# Substitutions in a minibinder against steroid Delta-isomerase

The binder covers a mostly β-sheet surface of steroid Delta-isomerase from Actinomycetes, along with adjoining loops and the edge of a helix. This surface offers nonpolar side chains, exposed backbone groups and a few charges.

Target sequence: MTFPAMPPAVLQFFRASRDGDAETWAAAFAEDGVFHDPIGTPPITGRTAIRDFIASVVPGFRPFLGLTPTHAHTVGNHVAVTWYGAAVTPTGKPVNWSGINVYELDDNGLIQEARAYFDPAVFKAQLDH

Starting minibinder, 91 residues: SKESVVAQAEDFVRDFYKLYASIKGEEVEAEAEVEMDDEGGLTATVTATNEEGEEVEADVDASMHPSEGDPNSAYVELELDGLIYPASVKL

Co-folded model of the target and the binder:
């Protein structure tokens, strides 16, 4: 796999998404980290809440194929990443979507805040109803 | 039929490669060739031409998977350079 260069915690975020690994995904965040998924919905605050959120979503797919970063730029402790998402619903419907994530890292290099930008209506329209 | 599944997969492989190229900042014309063996294994190749007339060939990783909720459908999972693209085929 050829991911663009990015700080280790952000790389861990995307690699864990490819594995569907909620523990490793949430461990990329600071203990009090905040995840907006997407911006415009209530944020998920704290590593434990983020882990629980991911663990509630990923098993709803067969399989969840994950998020693939396509471009990344780092300025200081801020990272902007474009990505493409892939999953398959329990009835076999492909789900394809994309977006931009912006990250702020803490002094230990963990994700203090992640802000995801994608259209949730585009995502939801592809799900089983 | 095997021919129908192959034809659908060729369309998806072509479209997938065009998506991949667009992500890299390039517009291409692409043609795909997909072969299916007797066990359902797929081989996918693309010949693509950019706006400057430069031609490239690429192998696309492709696999068929059953759709658990629909016995008349399957999905093809395509992969190139870490990008993954699932697409539905009718059996």
């Amino acid at each position: 796999m050829t991911f663009p260069a990015m700080p280790p915690a952000v790389l861990q975020f995307f690699r864990a998404s490819r594995d569907g690994d909620a523990e490793t995904w949430a461990a990329a965040f600071a203990e009090d980290g905040v995840f907006h998924d997407p911006i415009g919905t209530p944020p998920i605050t704290g590593r434990t809440a983020i882990r629980d959120f991911i663990a509630s979503v990923v098993p709803g797919f067969r399989p969840f194929l994950g998020l693939t970063p396509t471009h990344a730029h780092t300025v200081g402790n801020h990272v902007a990443v474009t990505w493409y998402g892939a999953a398959v619903t329990p009835t076999g419907k492909p789900v394809n979507w994309s977006g931009i994530n912006v990250y702020e890292l803490d002094d230990n290099g963990l994700i203090q805040e992640a802000r995801a930008y994608f259209d949730p209506a585009v995502f939801k329209a592809q799900l089983d109803h | 039929s095997k021919e129908s599944v192959v034809a659908q997969a060729e369309d998806f492989v072509r479209d997938f490669y065009k998506l991949y190229a667009s992500i890299k900042g390039e517009e291409v014309e692409a043609e795909a060739e997909v072969e299916m063996d007797d066990e359902g294994g797929l081989t996918a190749t693309v010949t693509a031409t950019n706006e400057e007339g430069e031609e490239v060939e690429a192998d696309v990783d492709a696999s068929m998977h059953p759709s658990e909720g629909d016995p008349n459908s399957a999905y093809v999972e395509l992969e190139l350079d870490g990008l993954i693209y699932p697409a539905s085929v009718k059996l």

In the starting design, binder strand 5 (residues 83 to 88) lies across target Leu65, Tyr84, Pro94 and Asn96, while binder helix 1 meets target Thr70, His71 and Tyr84. Each trial modifies the best design so far, called the template. All structures and binding effects are computational estimates that await experimental testing.

## Trial 1: S88W

The binder with S88W is predicted to underperform the template. Binder Ser88, on strand 5, rests against target Pro94. Tryptophan instead contacts target Met1 through Pro4 and Thr70, and hydrogen-bonds to the Pro69 backbone. The whole binder sits differently, which suggests that the original arrangement accommodates the large ring poorly.

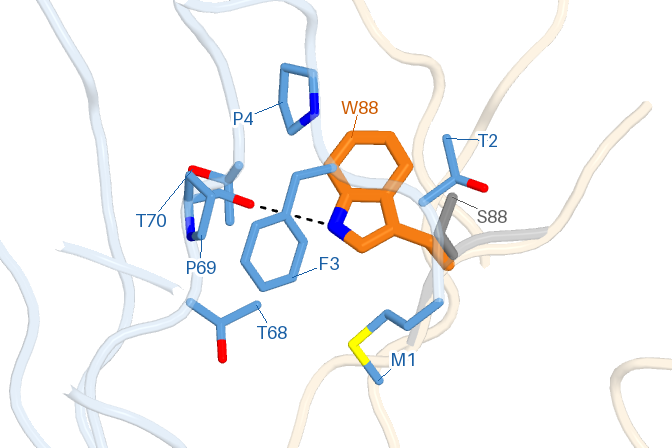
S88W near target Met1 to Pro4 and Thr68 to Thr70, with the old binder laid onto the new pose (old side chain gray, new orange, target residues blue). Each close-up shows one of several predicted models, with close polar atoms joined by dashes; the text goes by what most predictions agree on, which may be fewer bonds.

## Trial 2: K24E/E77I

The predicted effect of K24E/E77I is much stronger binding. On binder strand 4, Glu77 only grazes target Leu65, whereas isoleucine settles against it, and binder Tyr75 gains contact with target Gly92. Position 24, on helix 1, has no persistent target contact in either form. Pairing a nonpolar side chain with leucine is a plausible cause, although neither substitution is tested alone. Both enter the template.

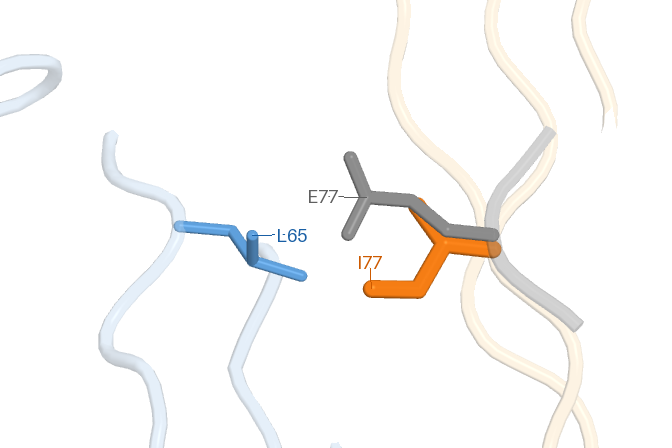
E77I beside target Leu65.

## Trial 3: Y85F/A87L

The Y85F/A87L change is neutral for modelled binding and is not retained. On binder strand 5, Phe85 keeps the tyrosine's contact with target Asn96 and adds target Tyr84. Position 87 only brushes target Pro94 as either alanine or leucine. The tyrosine hydroxyl appears dispensable, unless the two substitutions offset each other.

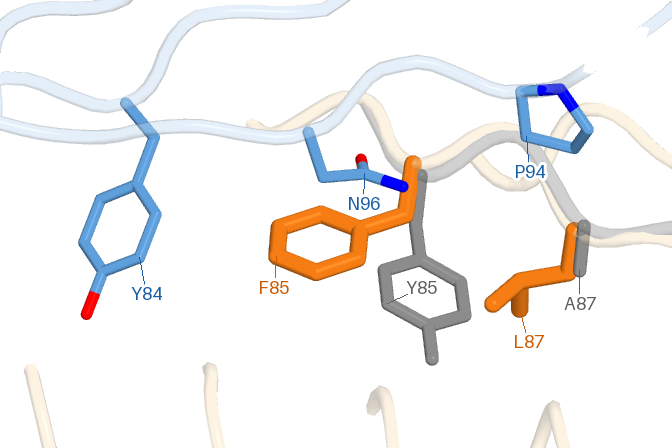
Y85F/A87L with target Tyr84, Pro94 and Asn96.

## Trial 4: E68Y/G82Y

Next is E68Y/G82Y, which hurts predicted binding. Both positions lie in binder loops. Glu68 forms a salt bridge with target Arg62, while Tyr68 merely skims target Pro90 and Thr91. Tyr82 keeps the glycine's backbone hydrogen bond to target Arg18 and reaches target Thr2, Phe3 and Thr68.

Binder Ser67 and Tyr85 gain contacts, but binder Leu19 and Leu83 lose target Tyr84, and binder Ile84 loses target Ala86. The losses may outweigh the gains.

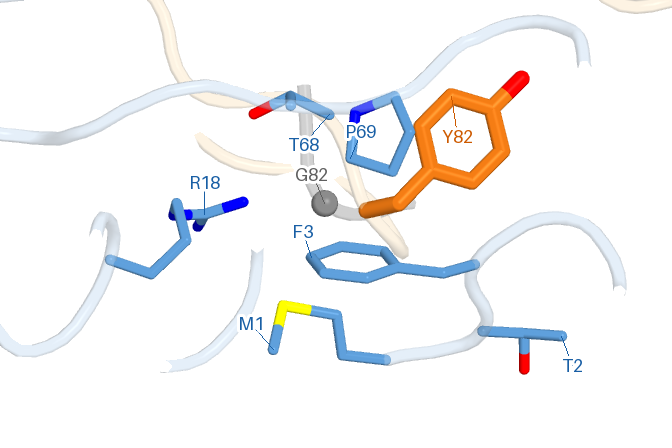
G82Y with target Thr2, Phe3, Arg18 and Thr68.

## Trial 5: Y85S/P86W

The binder with Y85S/P86W is predicted to fall far below the template. Beforehand, binder Tyr85 contacts target Asn96, and binder Pro86 nestles among target Leu65, Ala86, Val88, Pro94 and Asn96, with a backbone hydrogen bond to the last. The variant cannot be placed reliably, so its contacts are unknown. Removing one ring and inserting a bulky one next to it may disrupt the seating of strand 5.

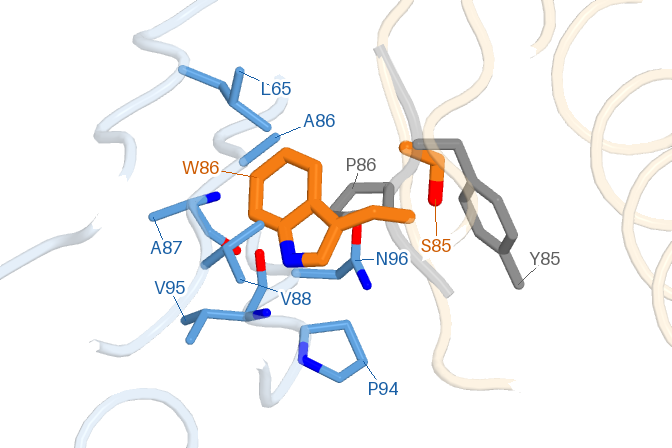
Y85S/P86W laid onto the earlier design's pose, with target Leu65, Ala86, Val88, Pro94 and Asn96.

## Trial 6: Y75N/I84F

The expected effect of Y75N/I84F is weaker binding. On binder strand 4, Asn75 retains the tyrosine's contact with target Gly92 but loses Val88. On strand 5, Phe84 retains the isoleucine's contacts with target Arg18 and Leu65 but loses target Ala86. Either loss of nonpolar packing could matter, and a new hydrogen bond from binder Ser67 to the target Thr91 backbone apparently does not compensate.

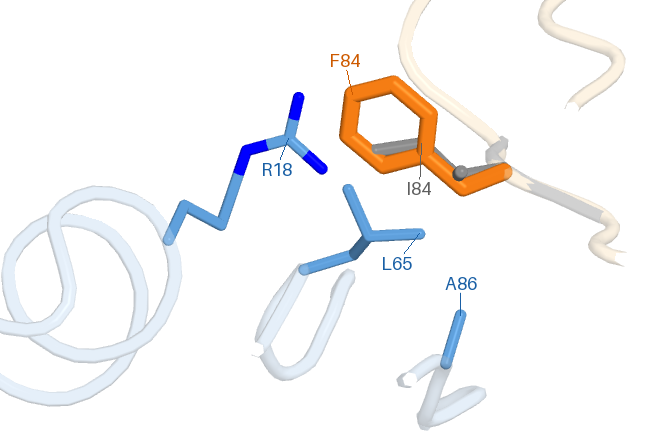
I84F with target Arg18, Leu65 and Ala86.

## Trial 7: P86A

The P86A change helps predicted binding and joins the template. On binder strand 5, alanine keeps the contact with target Pro94 and the backbone hydrogen bond to target Asn96, but gives up the proline's other packing, including target Leu65 and Val88. The contacts therefore do not explain the gain. Proline restricts backbone geometry, so alanine may allow a more regular strand.

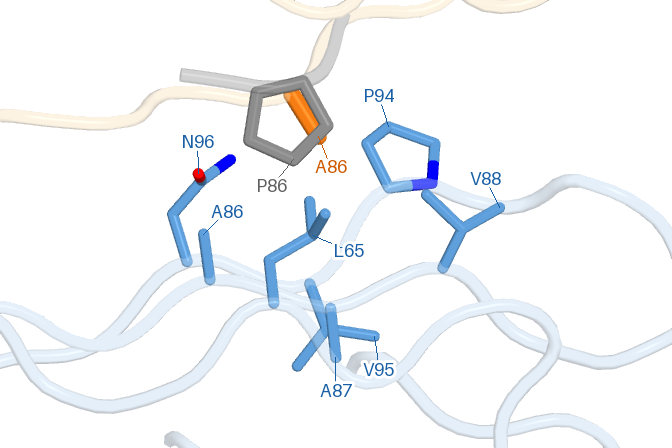
P86A with target Leu65, Ala86, Val88, Pro94 and Asn96.

## Trial 8: I23L

With I23L, computed binding declines. Binder Ile23, on helix 1, lies against target Thr70 and Tyr84 and makes a backbone hydrogen bond to target His71. In this model leucine keeps only the hydrogen bond, and binder Tyr75 loses target Gly92. The two side chains are equal in size, so the position of the branch probably matters.

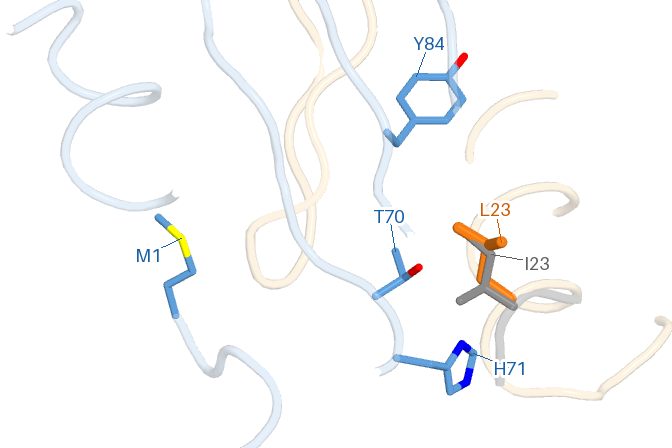
I23L with target Met1, Thr70, His71 and Tyr84.

## Trial 9: G82N

The binder with G82N is predicted to match the template, which keeps glycine. Asparagine preserves this loop position's backbone hydrogen bonds to target Arg18 and Thr68 and adds contact with target Phe3, to no evident benefit. It can adopt many of the turn conformations typical of glycine, which may explain the tolerance.

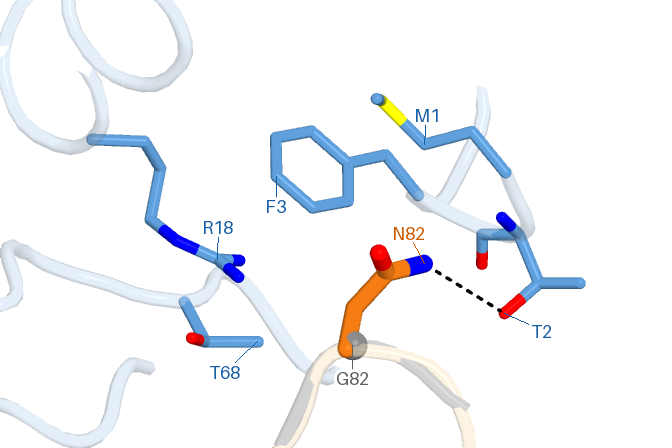
G82N with target Phe3, Arg18 and Thr68.

## Trial 10: I77V/S88F

The modelled effect of I77V/S88F is much weaker binding. Binder Val77, on strand 4, still meets target Leu65, and binder Phe88, on strand 5, still meets target Pro94, so the contacts leave the drop unexplained. Valine may fill its site less fully, or phenylalanine may be too bulky, as tryptophan seems to be at that position.

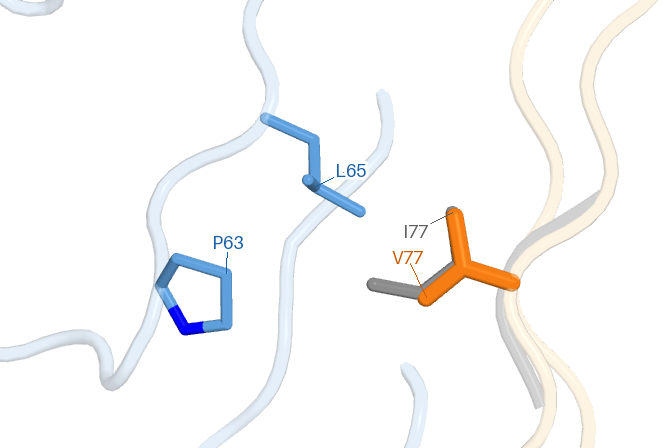
I77V with target Pro63 and Leu65.

## Trial 11: I23L/A87Y

The I23L/A87Y change hurts predicted binding severely. Here binder Leu23 keeps the isoleucine's contacts with target Thr70, His71 and Tyr84, so lost packing is not a consistent feature of leucine. Binder Tyr87, like alanine, hardly reaches target Pro94. Binder Ser67 and Asp81 gain hydrogen bonds, but binder Ile84 separates from target Arg18 and Ala86. A shift of strand 5 may contribute, though its cause is not isolated.

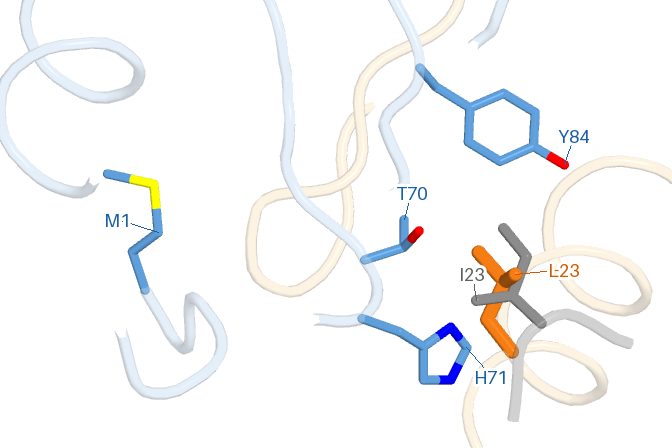
I23L beside target Thr70, His71 and Tyr84.

## Trial 12: L19H

Turning to L19H, the prediction is weaker binding. This helix 1 position contacts target Tyr84 as either leucine or histidine, so no lost partner accounts for the result. The more polar histidine is presumably costlier to bury against the aromatic ring.

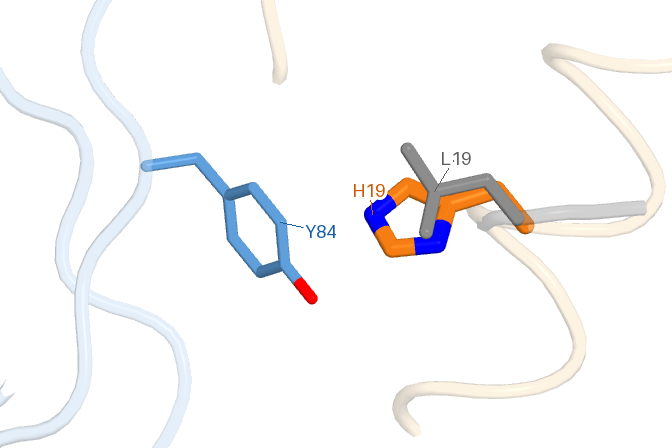
L19H beside target Tyr84.

## Trial 13: I23W/D81L

The binder with I23W/D81L is expected to underperform the template by a wide margin. Binder Trp23 retains the contacts with target Thr70, His71 and Tyr84. Binder Asp81, in the loop before strand 5, lies against target Met1 and hydrogen-bonds to its backbone, whereas leucine only grazes Met1 and Thr2. The missing bond, the bulk of tryptophan, or both could be responsible.

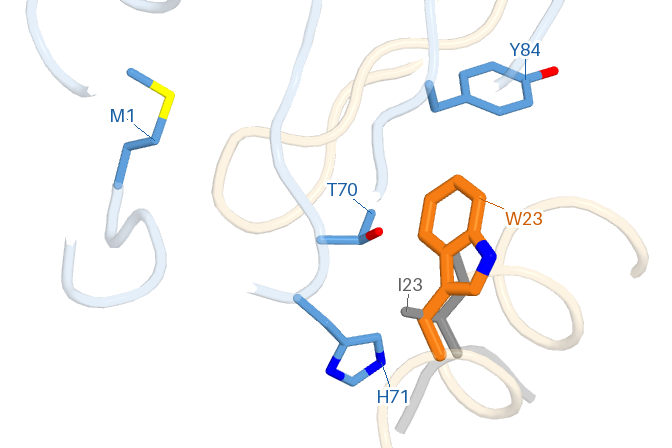
I23W with target Met1, Thr70, His71 and Tyr84.

## Trial 14: L19A/Y20F

The computed effect of L19A/Y20F is weaker binding. On binder helix 1, Leu19 contacts target Tyr84 and Tyr20 contacts target Met1, but neither replacement stays in touch with the target. Alanine is probably too short, and the tyrosine hydroxyl may help position 20 reach its partner.

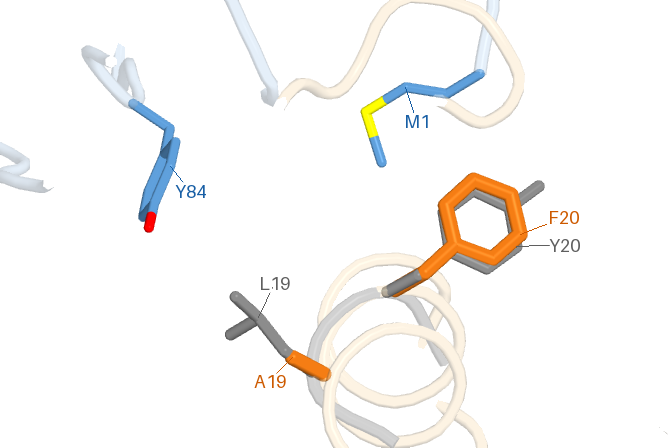
L19A/Y20F with target Met1 and Tyr84.

## Trial 15: E68L/I84V

The E68L/I84V change hurts modelled binding. In this template, binder Glu68 has no salt bridge and only skims target Pro90 and Thr91, as does leucine. Binder Val84 keeps target Leu65 and Ala86 but loses Arg18. Isoleucine's extra carbon may supply useful reach, although an effect at position 68 cannot be excluded.

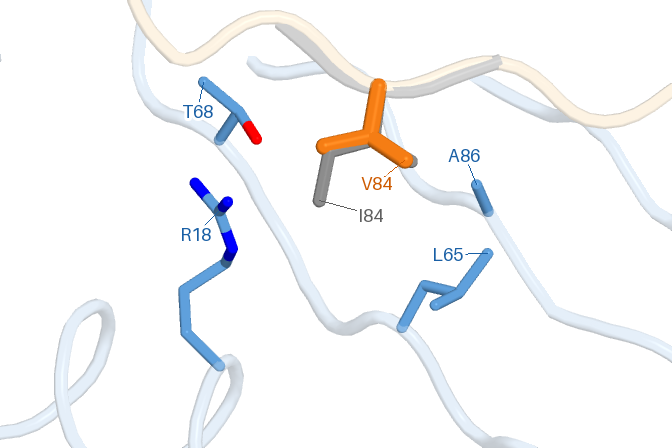
I84V with target Arg18, Leu65, Thr68 and Ala86.

## Trial 16: G69Y/Y75V

For G69Y/Y75V, predicted binding weakens. Binder Gly69, in a loop, forms a backbone-to-backbone hydrogen bond with target Thr91, which tyrosine exchanges for packing against Pro90 and Thr91. Binder Val75 retains target Val88 and Gly92 but falls short of Pro63. The added packing seems insufficient to offset these losses.

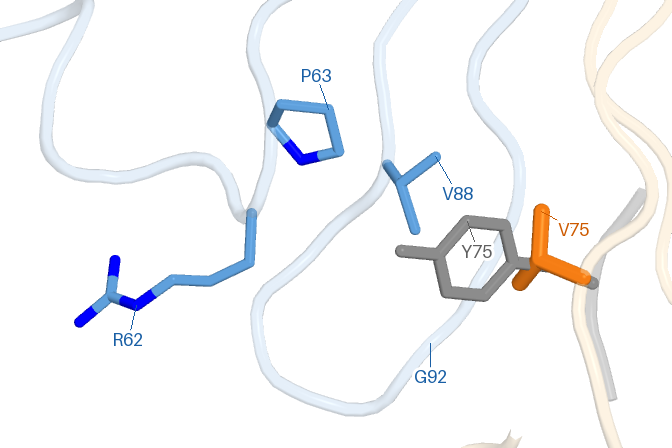
Y75V with target Arg62, Pro63, Val88 and Gly92.

## Trial 17: S67F/E79L

The binder with S67F/E79L is predicted to trail the template. Binder Phe67 turns the serine's light loop contact with target Thr91 and Gly92 into closer packing, while binder Tyr75 loses Gly92. On strand 4, leucine replaces the salt bridge from binder Glu79 to target Arg18 with a glancing contact. Loss of the charge pair is a plausible cause, but is not tested separately.

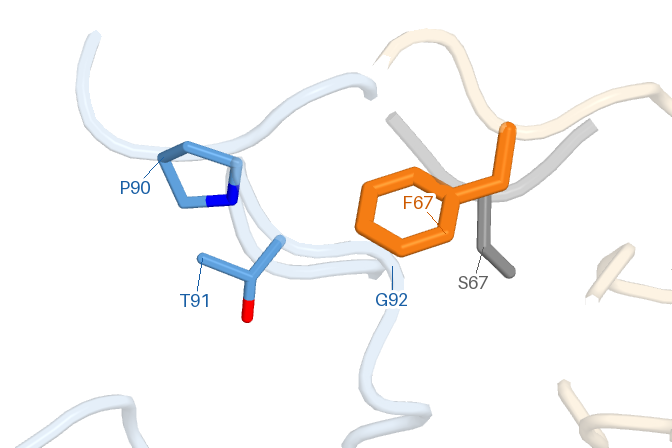
S67F with target Pro90, Thr91 and Gly92.

## Trial 18: G69E/L83E

The expected effect of G69E/L83E is much weaker binding. In the template, binder Gly69 bonds to the target Thr91 backbone, and binder Leu83, on strand 5, sits against target Met1 and Tyr84. No dependable bound arrangement emerges for the variant. Placing a charge at the nonpolar site of Leu83 could be costly, as could losing glycine's flexibility in the loop.

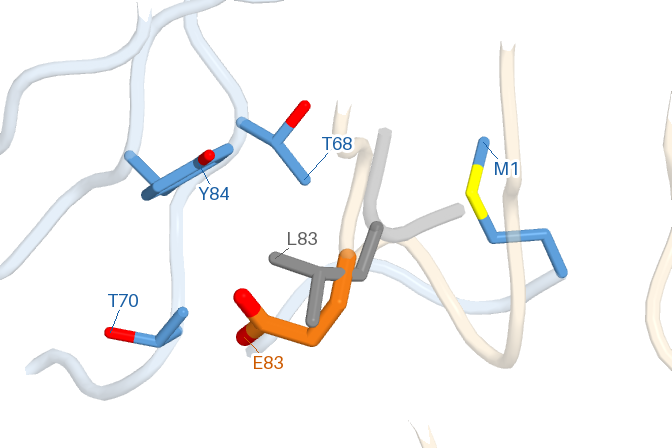
L83E with target Met1, Thr68, Thr70 and Tyr84.

## Trial 19: G82Y

The G82Y change greatly hurts predicted binding. Binder Tyr82 packs against target Phe3 and Thr68 and keeps the backbone hydrogen bond to Arg18, but loses the one to Thr68. Binder Ile84 also loses target Ala86. Glycine and asparagine both preserve these bonds in this template, suggesting that tyrosine distorts the turn into strand 5.

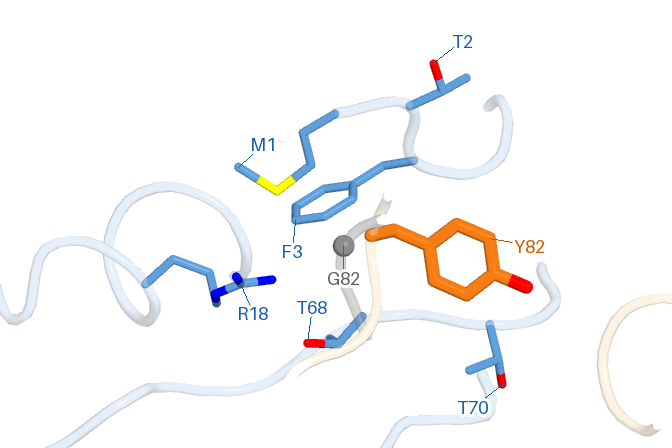
G82Y with target Phe3, Arg18, Thr68 and Thr70.

## Final design: K24E/E77I/P86A

The best design carries K24E/E77I/P86A. It is predicted to bind far better than the starting design, and its interface is modelled with confidence.

Final sequence: SKESVVAQAEDFVRDFYKLYASIEGEEVEAEAEVEMDDEGGLTATVTATNEEGEEVEADVDASMHPSEGDPNSAYVILELDGLIYAASVKL

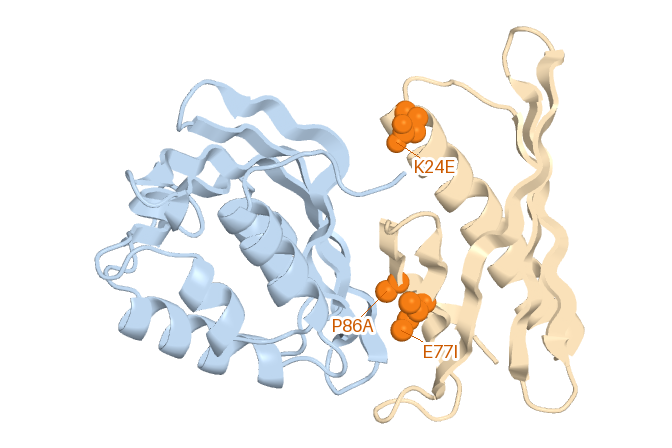
The whole final complex, with the target pale blue, the binder pale orange and the K24E/E77I/P86A side chains as orange spheres.

## What the target wants from a binder

The predictions favor medium-sized aliphatic side chains on two patches. Binder Ile77 and Ile84 cover target Leu65, while binder Leu19, Ile23 and Leu83 surround target Tyr84. Single substitutions support leucine over histidine at binder position 19 and isoleucine over leucine at 23. Evidence for the others comes from paired substitutions, as does the case for binder Tyr75, which spans target Pro63, Val88 and Gly92, and for binder Tyr20 against target Met1.

Polar contacts frame this packing. Binder positions 23, 69, 82 and 86 make backbone hydrogen bonds, binder Glu79 pairs with target Arg18, and binder Asp81 bonds to the target Met1 backbone. Within the binder, the predictions favor glycine or asparagine at 82 and alanine over proline at 86, and they appear to accept either tyrosine or phenylalanine at 85.

The designs predicted to fare worse suggest avoiding large aromatics at binder positions 82 and 88, and probably at 23 and 86, as well as a charge at 83, shorter side chains at 19, 75, 77 and 84, and loss of the acids at 79 and 81. On this surface, the models favor a close nonpolar fit with intact backbone hydrogen bonds over added bulk.